User: Which surface of this fungal kinesin light chain does the nanobody cover?
Target: MLTSIGNLASTFWKQGRWEEAEKLNIRVLEARKTKLGANHPDTLVSMGNLASTYRIQGRWKEAEKLEVQALEMSKMKLGTDHPDTLASMNDLAGIYWDSTRFEEAKTLMRHCVQLRGVRLGDKHLDYLSAAKTLARWES
Starting nanobody: EVQLVESGGGLVQAGGSLGLSCSASGLISRDTLFGWYRQAPGKQREFVARILSPDPIKYADTVKGRFTISRDNAKNTVYLQMNSLKPEDTAVYYCSSIKDGFQLYWGQGTLVTVSS

Reply: A mostly helical face running from target Q15, W18 and E19, past I56 and W60, to D98 and T100, with K132 and R136 beyond. The binder's CDR2 lies by Q15 and W18, CDR3 reaches I56 and D98, and its framework covers W60 and T100. Numbering is sequential along each chain, rather than by an antibody scheme. All structures and binding effects here are computed predictions, not experimental findings.

User: Each design modifies the template, the best binder so far. What does I98P/L104F do in CDR3?

Reply: It is predicted to bind worse. Binder I98 and L104 originally touch target I56 and D98 respectively, but this design cannot be placed reliably. Proline may distort the backbone, though the replacements are not tested separately.

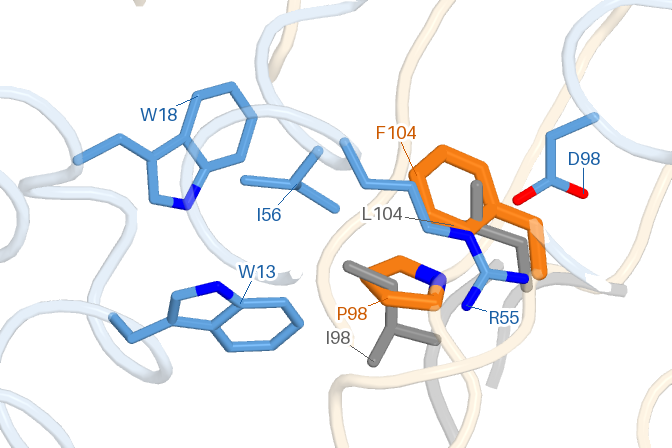
I98P/L104F near target I56 and D98, with old side chains gray, new ones orange and target residues blue. Each close-up shows one of several predicted models, with close polar atoms joined by dashes; the text counts only contacts that most of the models share.

User: And L104F with P56S in CDR2?

Reply: This pair is predicted to bind better and becomes the template. Where leucine meets only target D98, the broader F104 ring also covers R55 and I56. Binder S56 loosens proline's contact with target Q15, while binder K58 gains target W18. Since L104F appears in both designs, proline at 98 looks the likelier problem before.

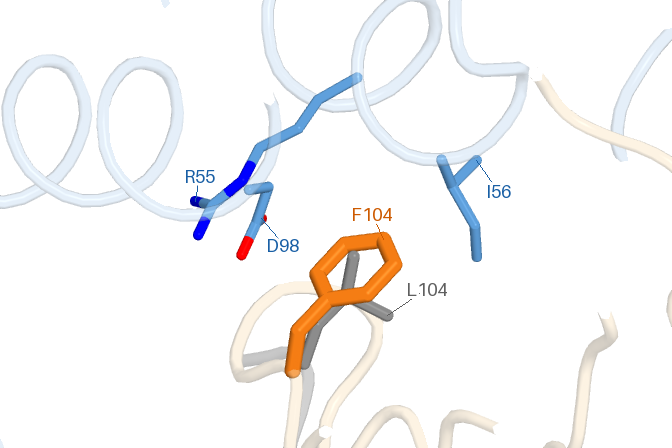
L104F beside target R55, I56 and D98.

User: What about R30S/D100M, in CDR1 and CDR3?

Reply: Predicted binding is much worse. Neither original residue holds the target steadily. Methionine reaches target W13, but the binder shifts, and its framework Q39 and R45 lose target T100. The new hydrophobic contact may come at the framework's expense.

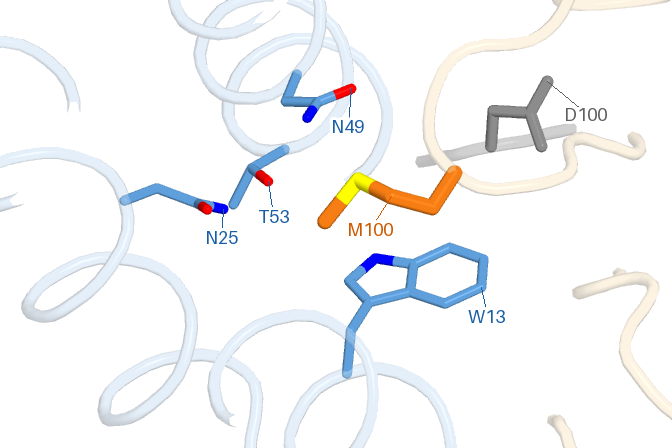
D100M with target W13, N25, N49 and T53, the old binder overlaid on the new pose.

User: Suppose we try K58T/F104G?

Reply: That is predicted to bind much worse, with no dependable pose. Threonine cannot reproduce binder K58's salt bridge to target E19, and glycine has no side chain to cover target R55, I56 and D98. Either loss could matter.

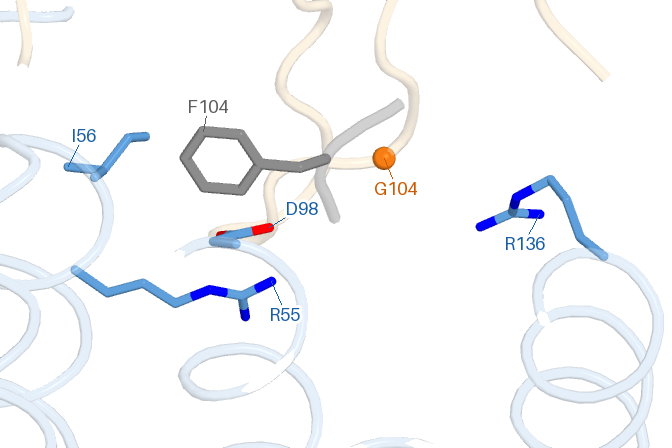
F104G near target R55, I56 and D98.

User: How does R30S/L52I/S56N fare?

Reply: It is predicted to bind worse. In CDR2, light contacts around target Q15 become firmer: I52 rests against it and N56 hydrogen-bonds to its backbone. Position 30 stays uninvolved. However, binder F47 loses target Q57 and binder K58 loses target W18, which may outweigh those gains.

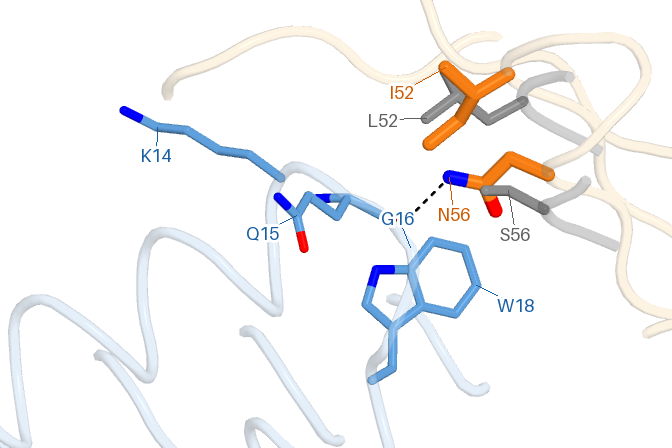
L52I/S56N near target Q15, G16 and W18.

User: What happens with Q103E/F104K in CDR3?

Reply: The design is predicted to bind much worse, and its placement is uncertain. In the template, binder Q103 hydrogen-bonds to target T133 and F104 covers target I56. Lysine might pair with target D98, but a charge plausibly sits poorly by I56 and R55.

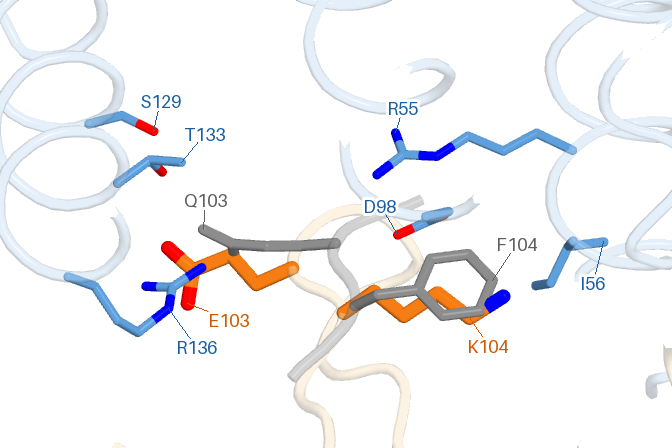
Q103E/F104K near target R55, I56, D98, T133 and R136.

User: And Q103E with L33I/F34L in CDR1?

Reply: This is predicted to bind better, so all three carry forward. E103 trades the hydrogen bond to target T133 for a salt bridge with R136, a possible source of the gain. I33 keeps target W18 but gives up I56, and position 34 makes no lasting contact either way. Q103E is evidently tolerable, casting suspicion on F104K previously.

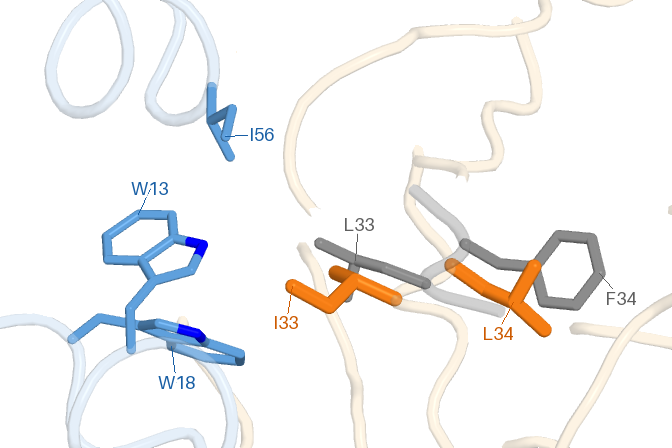
L33I/F34L near target W13, W18 and I56.

User: What comes of S53N/D55E/K99T/G101S?

Reply: Together they are predicted to bind better and form the new template. Binder positions 53 and 55 in CDR2, and 99 in CDR3, have no stable target contacts before or after. Position 101 goes from grazing target W13 and I56 to grazing T3. These contacts do not explain the gain.

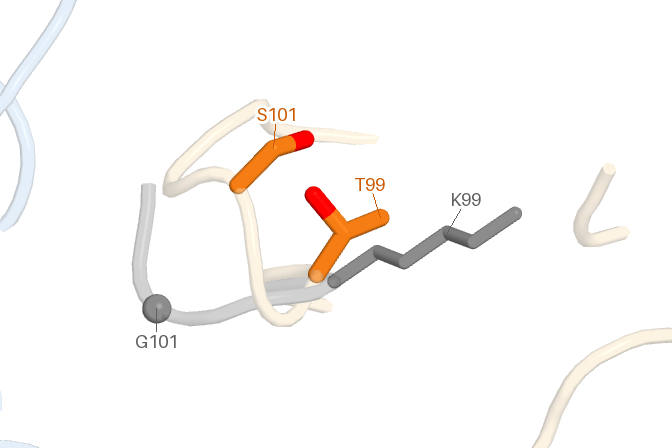
K99T/G101S, with the old binder overlaid on the new pose and no target residue close enough to draw.

User: How about R50K/K58R/D100N?

Reply: It is predicted to bind much worse. In CDR2, R50 lies against both target W13 and W18, whereas lysine keeps only W18. R58 retains W18 and the salt bridge to target E19, and N100 skims target K14 as aspartate does. Arginine's flat guanidinium may suit the tryptophans better at 50, though that replacement is not isolated.

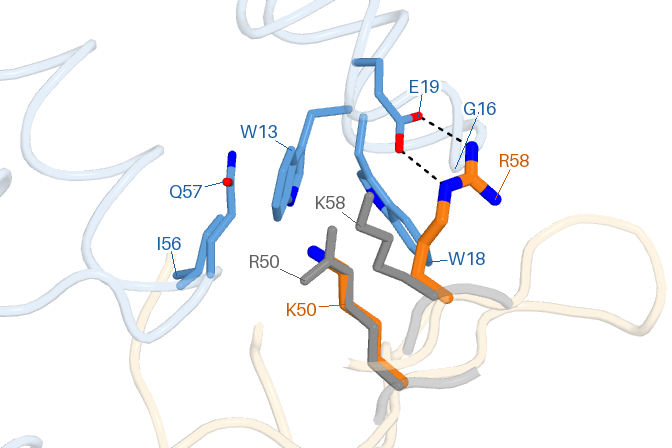
R50K/K58R near target W13, W18 and E19.

User: What about S56G/I57L/D100S/F104I?

Reply: Predicted binding is worse. The first three replacements involve only glancing contacts, near target W18 and K14. The clearest difference is at 104: phenylalanine in this template spans target I56, W60 and D98, while the shorter isoleucine misses W60.

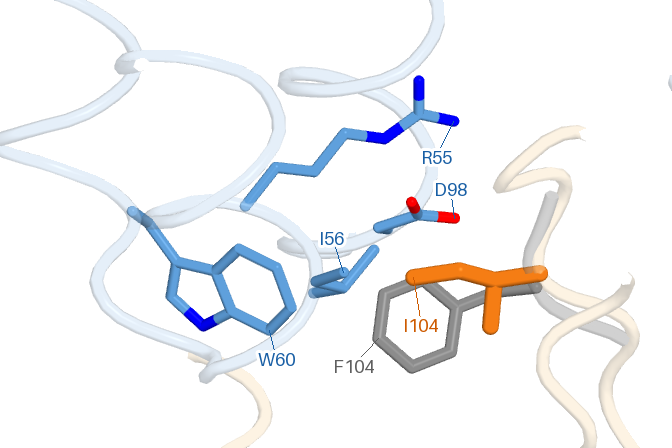
F104I beside target I56, W60 and D98.

User: And I98F/F104Y?

Reply: These are predicted to bind much worse. F98 turns faint contacts with target W13 and I56 into closer ones. Y104 hydrogen-bonds to the target I56 backbone and gains R55, but leaves W60. Binder R45 also loses its hydrogen bond to the target D98 backbone. The extra bulk may disturb the fit despite the added contacts.

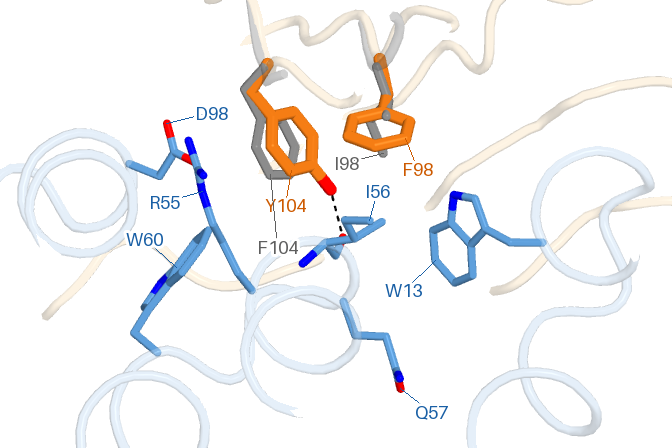
I98F/F104Y near target W13, I56, W60 and D98.

User: What does S56V/F102L/F104L give?

Reply: A design predicted to bind worse. In CDR3, F102 nestles among target I5, S10, W13, K14 and I56, and leucine retains only W13 and I56, suggesting that the ring fills this site better. L104 keeps phenylalanine's partners and V56 sits closer to target G16 and W18, while binder Y105 loses target R136.

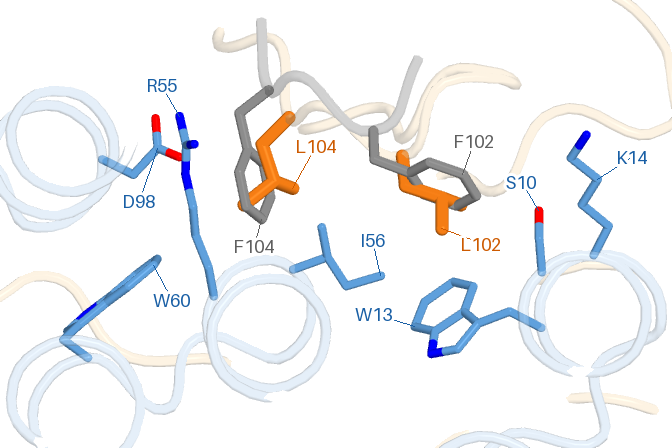
F102L/F104L near target S10, W13, K14, I56 and W60.

User: How does I33F/L52M/S56D/Y105L compare?

Reply: It is predicted to bind much worse. F33 keeps target W18 but exchanges W13 for G16. M52 and D56 lose their contacts around target Q15, while L105 still meets target R136. Binder K58 also loses target W18, and F102 loses target I56, so the cost may be spread across the loops.

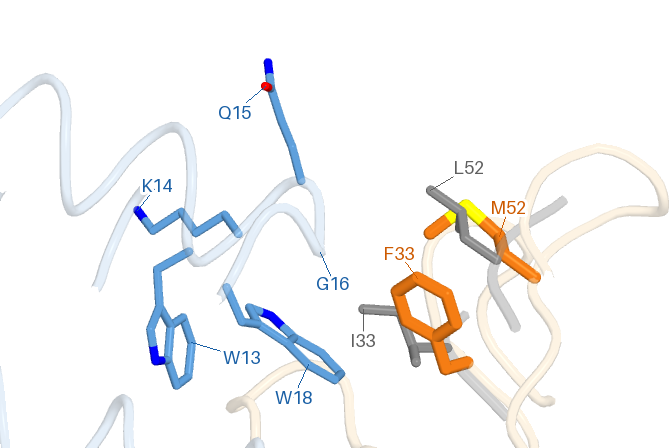
I33F/L52M near target W13, Q15, G16 and W18.

User: And I28V/I33V/Y105E?

Reply: This combination is predicted to bind better and becomes the template. The smaller V33 still touches target W13 and W18, and position 28 in CDR1 has no steady partner. E105 gives up tyrosine's contact with target R136, while framework Y37 gains a hydrogen bond to the target G58 backbone. The binder may seat better, but no single replacement can be credited.

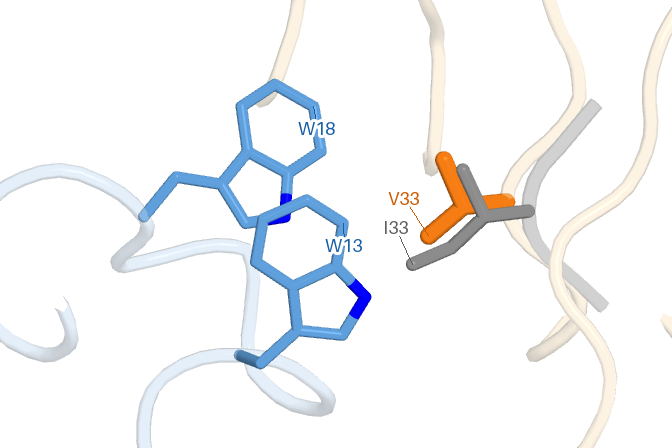
I33V beside target W13 and W18.

User: What follows from S56V/I98V/E105Y?

Reply: It is predicted to bind much worse. Position 56 moves from target W18 to G16, V98 keeps target I56, and Y105 regains target R136. Meanwhile binder V33 loses target W13, and Y37 switches its hydrogen bond from target G58 to I56, possibly undoing the template's seating.

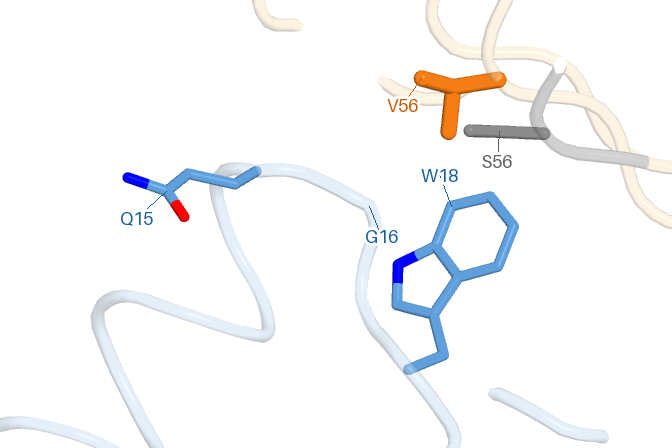
S56V near target Q15, G16 and W18.

User: What about V33L/S56A/F104W/E105Y?

Reply: Predicted binding is much worse. L33 keeps both target tryptophans, but A56 only brushes W18. The bulkier W104 trades target W60 for R55, and Y105 meets target R136. Binder R50 loses target W13 and Y37 again leaves target G58, so the fit seems altered beyond the replaced positions.

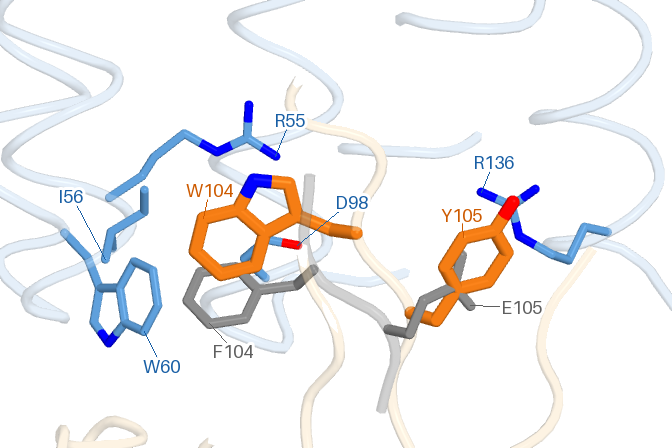
F104W/E105Y near target R55, I56, W60, D98 and R136.

User: And F102W/F104S/E105Y?

Reply: That is predicted to bind worse. W102 keeps target W13 and I56 but misses I5, S10 and K14, so a larger ring covers less here. S104 gives up contact with target I56 and W60 for hydrogen bonds to R55 and D98, which may partly compensate. Y105 regains target R136, while binder Q39 loses target T100.

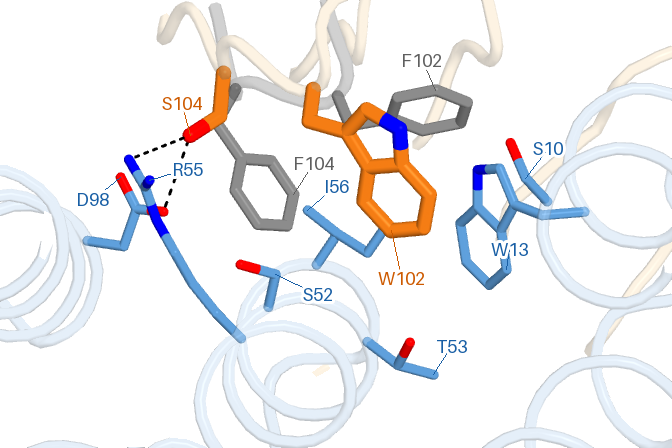
F102W/F104S near target S10, W13, R55, I56 and D98.

User: How does S56L/K58S/F102H do?

Reply: It is predicted to bind much worse. Binder positions 56 and 58 both lose target W18, and the more polar H102 retains only W13 of phenylalanine's partners. Binder V33 also loses target W13, and Y37 loses target G58. Thinner coverage of the tryptophans is a plausible cause.

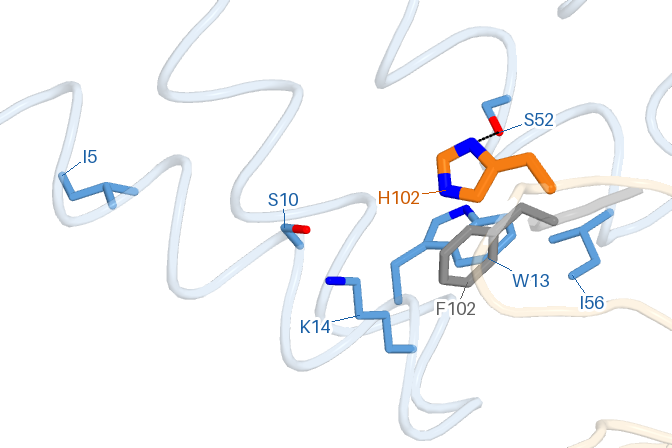
F102H near target I5, S10, W13, K14 and I56.

User: Which design is best overall?

Reply: The template established by I28V/I33V/Y105E, which is predicted to bind much better than the start, with a confidently modelled interface. Relative to the start, it carries I28V/L33V/F34L/S53N/D55E/P56S/K99T/G101S/Q103E/L104F/Y105E.
Its sequence: EVQLVESGGGLVQAGGSLGLSCSASGLVSRDTVLGWYRQAPGKQREFVARILNPESIKYADTVKGRFTISRDNAKNTVYLQMNSLKPEDTAVYYCSSITDSFEFEWGQGTLVTVSS

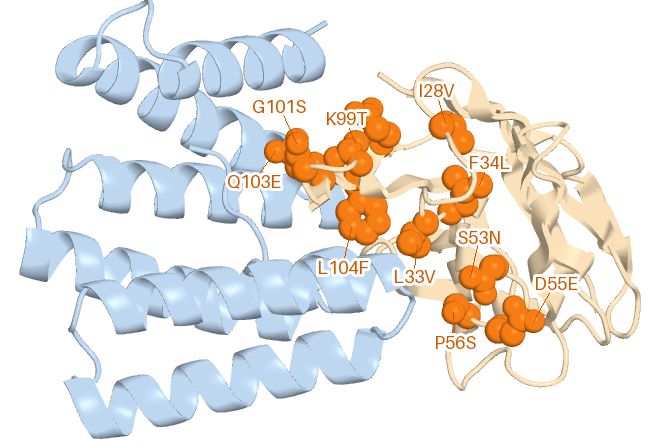
The final complex, with the target pale blue, the binder pale orange and side chains that differ from the start as orange spheres.

User: What does this target want from a binder?

Reply: The predictions favor close coverage of its exposed nonpolar side chains, with the caveat that every design combines replacements. Around target W13 and W18, they favor a compact branched residue at binder 33, arginine at 50, leucine at 52, serine at 56 and lysine at 58. In CDR3, they favor isoleucine at 98 against target I56, phenylalanine at 102 between target W13 and I56, and phenylalanine at 104 across target I56, W60 and D98. Glutamates at 103 and 105 accompany predicted gains, although neither is a steady contact in the final interface.

The framework, unchanged throughout, supplies hydrogen bonds: binder Y37 to the target G58 backbone, Q39 to target T100, R45 to target W60 and D98, and W106 to target D98.

The predictions argue against proline at binder 98, glycine or lysine at 104, and larger rings at 98, 102 or 104. They also disfavor new contacts that come at the cost of tryptophan coverage or those framework hydrogen bonds.